The target is an HTH arsR-type domain-containing protein from Actinomycetota, or possibly one domain of it: MASAALHHPRIEDLQLEGVLHALSDPIRLQMVRELARRDEPCACGSIDVPVSKSTRTHHWRVLRENGVIRQVECGTAKLTELRREDLDTRFPGLLGVVLREQADRETATPAASLRA

The starting binder is a 93-residue minibinder: SEEEQMAKIKELKARLSGLVKEFFKVFGMYKKGAPIEELKEINERLMRELEEVKKEAEALKETPDVENLMGSVKALQRHLNWLERKIKERENQ

Modelled complex:
């Protein structure tokens, strides 16, 4: 049996369509934004999103299997990080645009509402 | 041989998993304010052990499994480097 319980695609096998699919869900975008924002190591499960545990596990899997994150097992925990260098190498500028767009949404809405 | 490389990859994955576990332990100690000297000693040992894993992995024939292993080695290296910087920052306070 293969011991590849945590599948990560090779950098040359990353597909734009897969990465865009992984990033197309608002919960997965929130998870990615939180990983990008944190200055400290992130263990699996330390990112707080408003979904069930089973749904969160599914979202981590989608991000991992499409090459957005890397996870390294250590017993019941997983070291989790964005594959920034890989994504920047394979799709220059993509992650930066995604992260800038998400940050803008969080901070811009109240000003626009006040003008209306 | 293929069997020998598969056995080596399994060994290196197990060693790496142990190192990640120890990293979270020393990171926990850092967050609790453990003595600087203790943190440095542990983090430096983990960095040396990871370098051994890295060198052994680099000696293997390049395959998708070895490439995945190398990605995980680099991930832990980044985290050990991050903690090293945090320990130095605290030491200078």

The site centres on the target's strand residues R70, V72, E73, L79 and E81. Around them lie loop residues, including A5 to H8, R10, D39 to A43 and C74. The binder covers this surface with helix 1, which supplies mostly hydrophobic side chains, and helix 3, which is more polar. All structures and binding outcomes here come from computational prediction, not measurement. Each round mutates the best design so far, called the template.

## Round 1: H79A

Binder H79, on helix 3, rests against target P41, L79 and E81. Trimming it to alanine is predicted to boost binding, and H79A enters the template.

Of those contacts, A79 keeps only P41 in this model. The imidazole ring probably crowds the spot, and a methyl group may let the helix settle more comfortably.

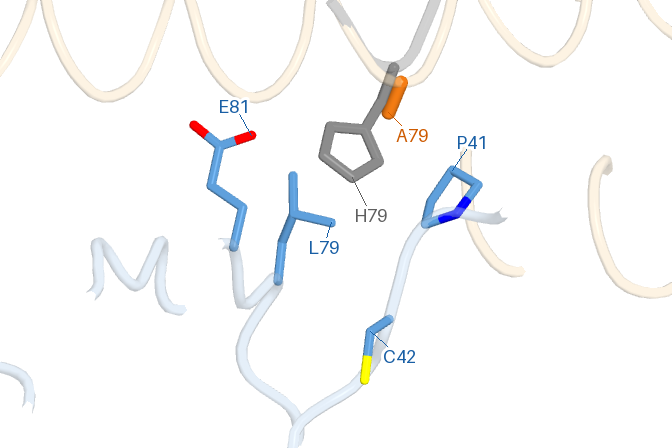
H79A beside target P41, C42, L79 and E81, with the old side chain in gray, the new one in orange and target residues in blue. Dashes in these pictures mark polar contacts in a single prediction; the description keeps to bonds found in a majority of the models.

## Round 2: S72D

Binder S72, also on helix 3, lies against target V72. Aspartate here is predicted to boost binding, so S72D is carried forward.

D72 still touches V72 and adds a salt bridge to target R70. Pairing a short acidic side chain with that arginine is the likely source of the gain.

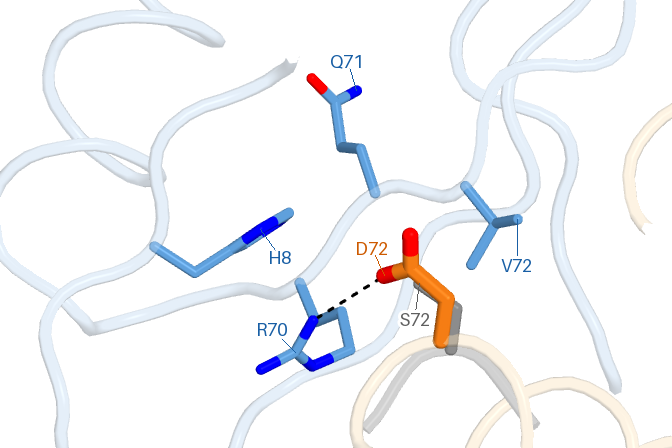
S72D with target H8, R70, Q71 and V72.

## Round 3: A75N

On helix 3, binder A75 only grazes target R70, V72, L79 and E81. The mutation to asparagine is predicted to diminish binding sharply, and the template keeps A75.

N75 presses against target V72, L79 and E81 and hydrogen bonds to the L79 backbone. One hydrogen bond may not repay the cost of squeezing in a larger group and stripping water from its amide.

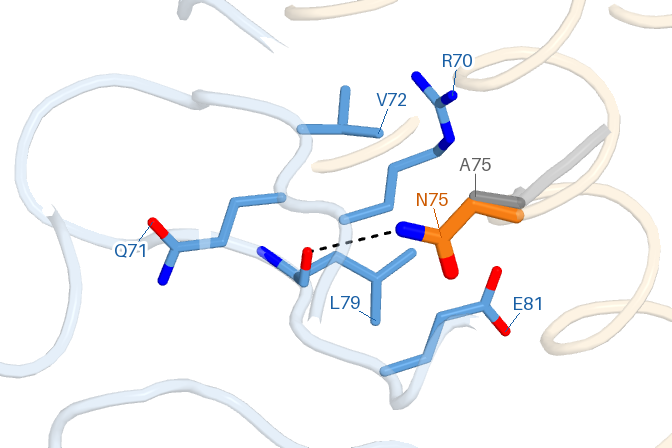
A75N among target R70, Q71, V72, L79 and E81.

## Round 4: S17E

Binder S17, on helix 1, hydrogen bonds to the backbone of target E73. With glutamate in its place, predicted binding is about the same, and S17 stays.

E17 gives up the hydrogen bond and lies along target E73 and C74. Either the new packing offsets the loss or the bond contributes little.

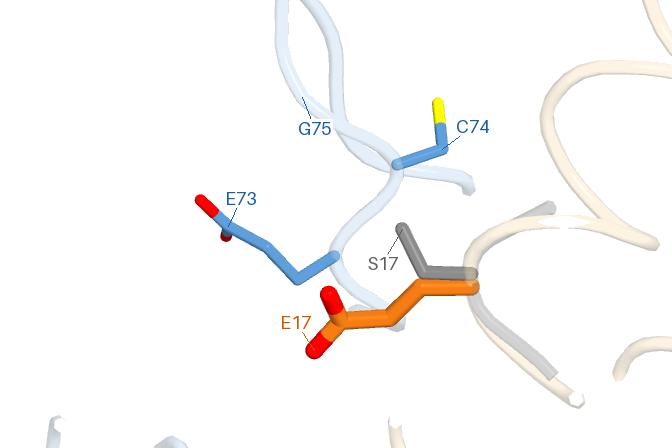
S17E next to target E73, C74 and G75.

## Round 5: D72Q

Binder D72 pairs with target R70 and touches V72. Swapping it for glutamine is predicted to diminish binding, so D72 remains.

Q72 keeps the V72 contact and hydrogen bonds to the backbone of target Q71, while binder L76 gains contact with target L79. However, the salt bridge goes, as does a backbone hydrogen bond between binder N68 and target R70. Together with round 2, this suggests that the negative charge is what makes aspartate useful here.

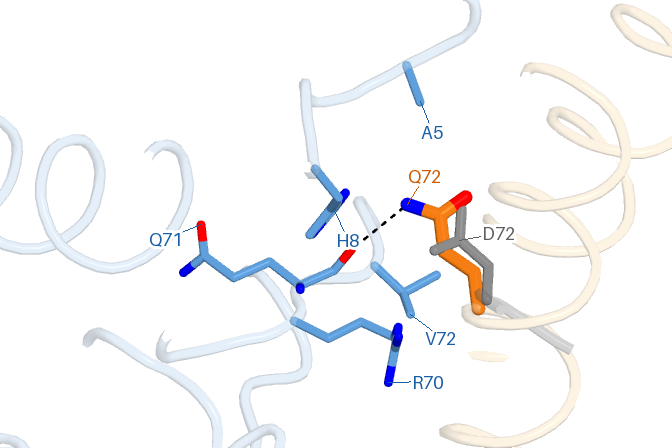
D72Q with target A5, H8, R70, Q71 and V72.

## Round 6: K13Y

Binder K13, on helix 1, scarcely reaches target A5. A tyrosine is predicted to boost binding, and K13Y joins H79A and S72D in the template.

Y13 sits against A5, where its ring plausibly covers the methyl group better than a flexible, charged lysine does. Elsewhere, binder K21 gains contact with target C74 and binder N68 loses a hydrogen bond to target R70, so the effect may not be wholly local.

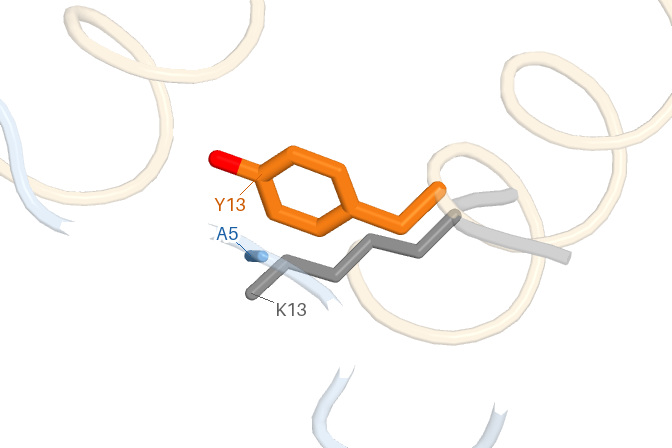
K13Y beside target A5.

## Round 7: R78S

Binder R78, on helix 3, forms a salt bridge with target E81. Shortening it to serine is predicted to diminish binding greatly, and the mutation is dropped.

S78 has no lasting contact with the target. Binder K74 picks up a salt bridge to target E85 and binder N68 regains its bond to target R70, while binder K21 leaves target C74. The gains apparently cannot replace the charge pair with E81.

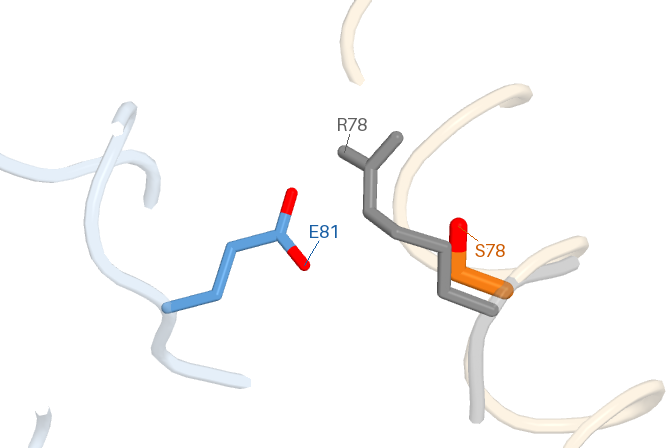
R78S opposite target E81.

## Round 8: G71I

Binder G71, on helix 3, makes only glancing contact with target R70. Isoleucine at this position is predicted to diminish binding by a wide margin, so glycine stays.

I71 leans on R70, but binder E67 no longer packs against target R10 or sits near target E12, and binder N68 loses a hydrogen bond to the backbone of target L6. The branched side chain may wedge this stretch of helix away from the target's N-terminal loop.

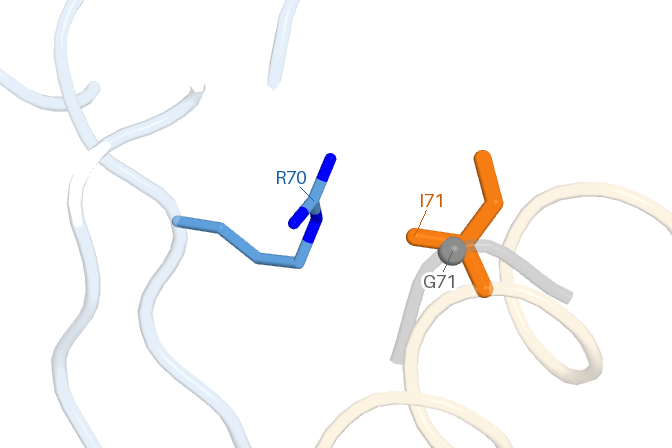
G71I beside target R70.

## Round 9: V20A

On helix 1, binder V20 touches target V72 and C74. Reducing it to alanine leaves predicted binding essentially unchanged, and the template keeps valine.

A20 holds on to C74 alone. The lost contact seems dispensable, perhaps because binder L16 and D72 also cover target V72.

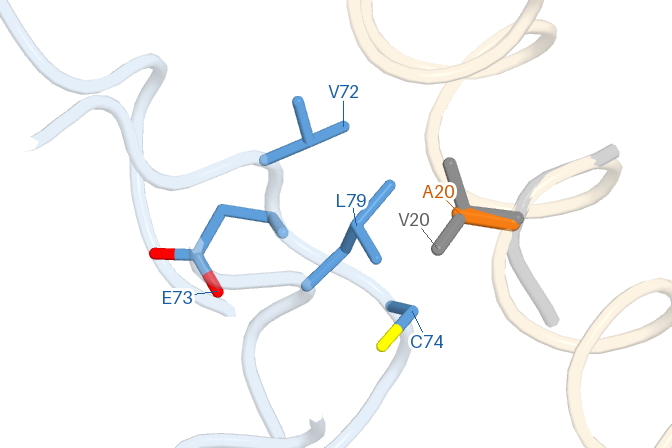
V20A with target V72, E73, C74 and L79.

## Round 10: E67M

Binder E67, on helix 3, lies along target R10 and forms a salt bridge with it, but is also close to the like-charged target E12. Methionine is predicted to make little difference to binding and is not adopted.

M67 retains the packing against R10. Removing the charge takes away both an attraction and a repulsion, which may roughly cancel.

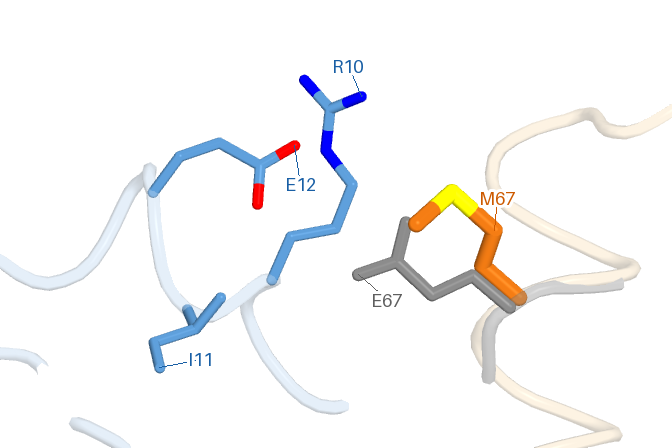
E67M near target R10, I11 and E12.

## Round 11: P64E

In the template, binder P64 on helix 3 just brushes target R10. Predicted binding holds about level when it becomes glutamate, so proline remains.

E64 makes fuller contact with R10 but forms no salt bridge, and it comes near the acidic target D13. That repulsion could offset any benefit from packing.

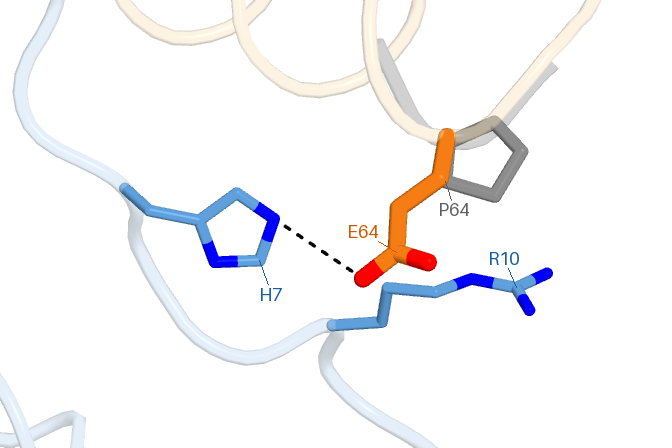
P64E with target H7 and R10.

## Round 12: L76I

Binder L76, on helix 3, rests on target L79. Its isomer isoleucine is predicted neither to boost nor to diminish binding appreciably, and the template is unchanged.

I76 only skims target V72 and L79, and binder L16 loses contact with V72. The interface seems to tolerate somewhat looser packing here.

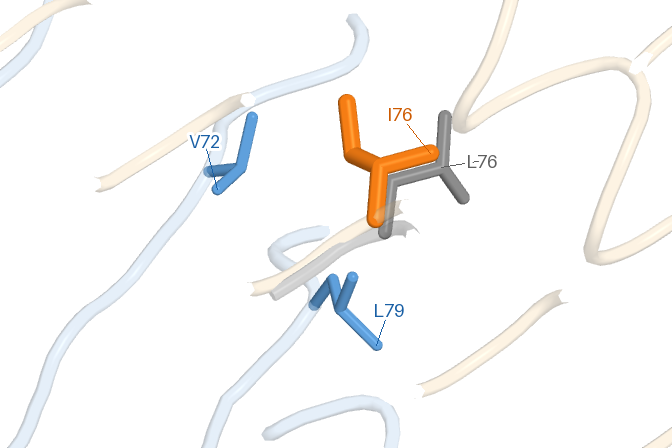
L76I beside target V72 and L79.

## Round 13: E67Q

Binder E67, paired with target R10 and close to target E12, now becomes glutamine. Binding is expected to stay much the same, and E67 is retained.

Q67 hardly touches R10. Since this mutation gives up both the salt bridge and most of the packing, position 67 probably makes little net contribution.

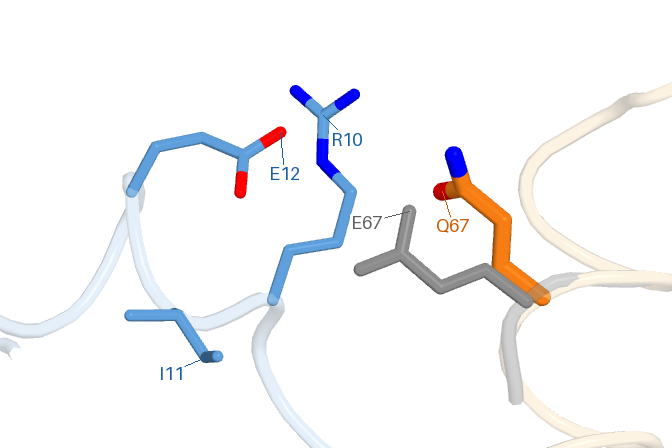
E67Q near target R10, I11 and E12.

## Round 14: A75I

Binder A75, in light contact with target R70, V72, L79 and E81, is changed to isoleucine. The mutation is predicted to diminish binding and is set aside.

I75 packs against all four and target T80. Binder V20 gains contact with target L79, binder R78 packs against target E81, and binder N68 adds a hydrogen bond to target R70, while binder K21 loses target C74. The added contacts do not explain the decline. As both larger residues fare worse than alanine, space is probably limited, and asparagine's steeper penalty may reflect the extra cost of burying a polar group.

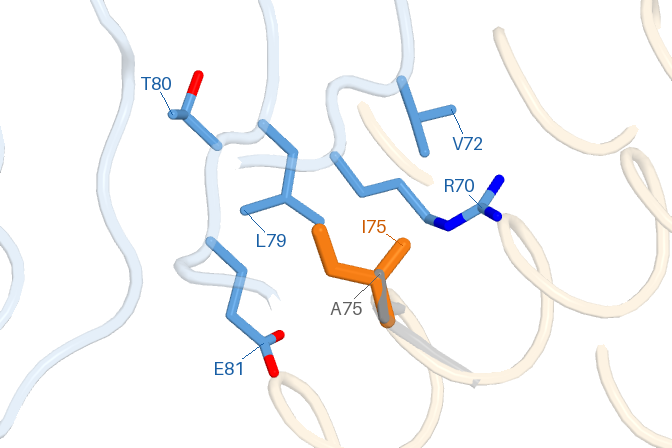
A75I among target R70, V72, L79, T80 and E81.

## Round 15: A79M

In the current template, binder A79 touches target P41 and L79. Lengthening it to methionine is predicted to diminish binding severely, so alanine stays.

The binder shifts on the target, and M79 meets target L94 instead. Binder L16 and V20 both lose target V72, and binder F24 loses target C42. As with histidine, the likely problem is bulk, here enough to disfavor the original arrangement.

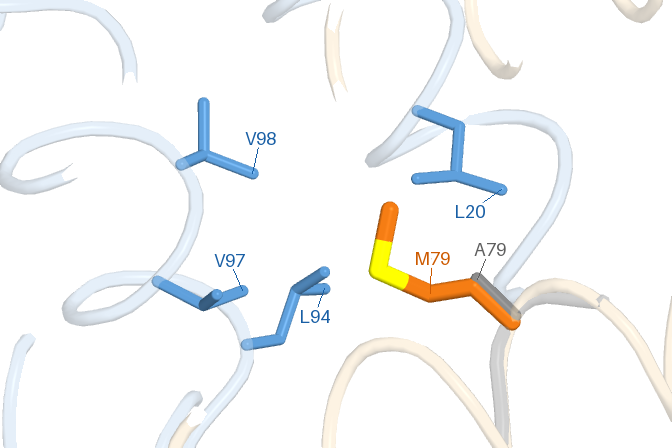
A79M with target L20, L94, V97 and V98, the old binder superimposed on the new pose.

## Round 16: S17K

Binder S17, hydrogen bonded to the backbone of target E73, is replaced by lysine. No clear change in binding is predicted, and serine is kept.

K17 trades the hydrogen bond for contact with target C74. With serine, glutamate and lysine all faring alike, this position appears insensitive to charge.

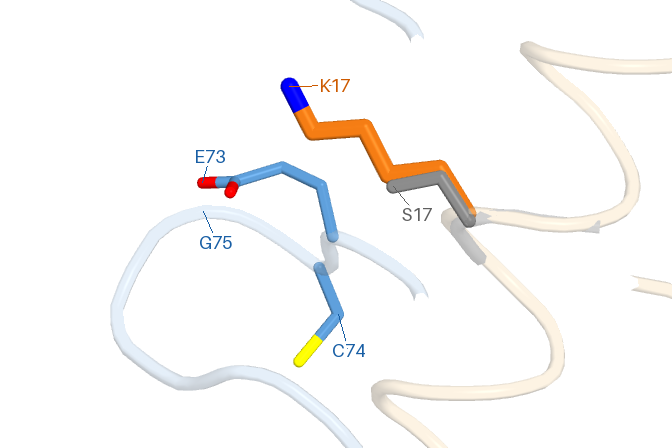
S17K next to target E73, C74 and G75.

## The resulting design

The best design carries K13Y, S72D and H79A, which together are predicted to boost binding greatly over the start, and its interface is modelled with confidence.

Its sequence is: SEEEQMAKIKELYARLSGLVKEFFKVFGMYKKGAPIEELKEINERLMRELEEVKKEAEALKETPDVENLMGDVKALQRALNWLERKIKERENQ

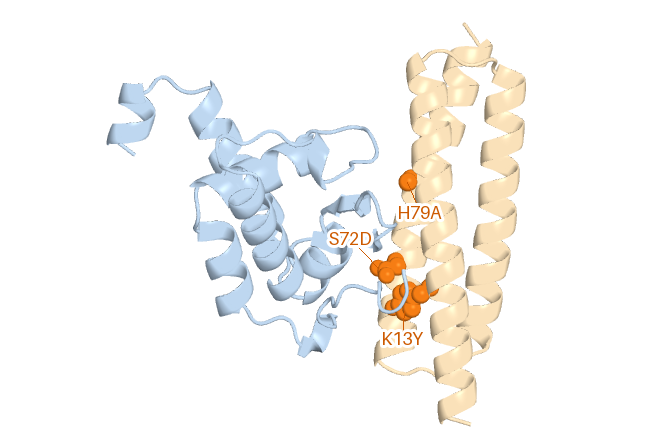
The whole final complex, with the target in pale blue, the binder in pale orange and the side chains from K13Y, S72D and H79A as orange spheres.

The predictions favor a binder whose helix 3 complements the charges on the target's strands, with aspartate at position 72 for target R70 and arginine at 78 for target E81. Alongside these they favor small side chains: glycine at binder position 71 and alanine at 75 and 79. On helix 1, they prefer tyrosine to lysine at position 13, against target A5.

Binder F23, F24, F27 and W82 cover the target's D39 to A43 loop with aromatic side chains, binder L16 meets target V72, and binder N68 hydrogen bonds to target L6, H8 and R70. None of these is mutated here, so their value is inferred from contacts alone. Binder positions 17, 20, 64, 67 and 76 tolerate the substitutions tried, without clear benefit.

The predictions argue against removing the charge at binder position 72 or 78 and against adding bulk at 71, 75 or 79, even when the larger side chain touches more of the target.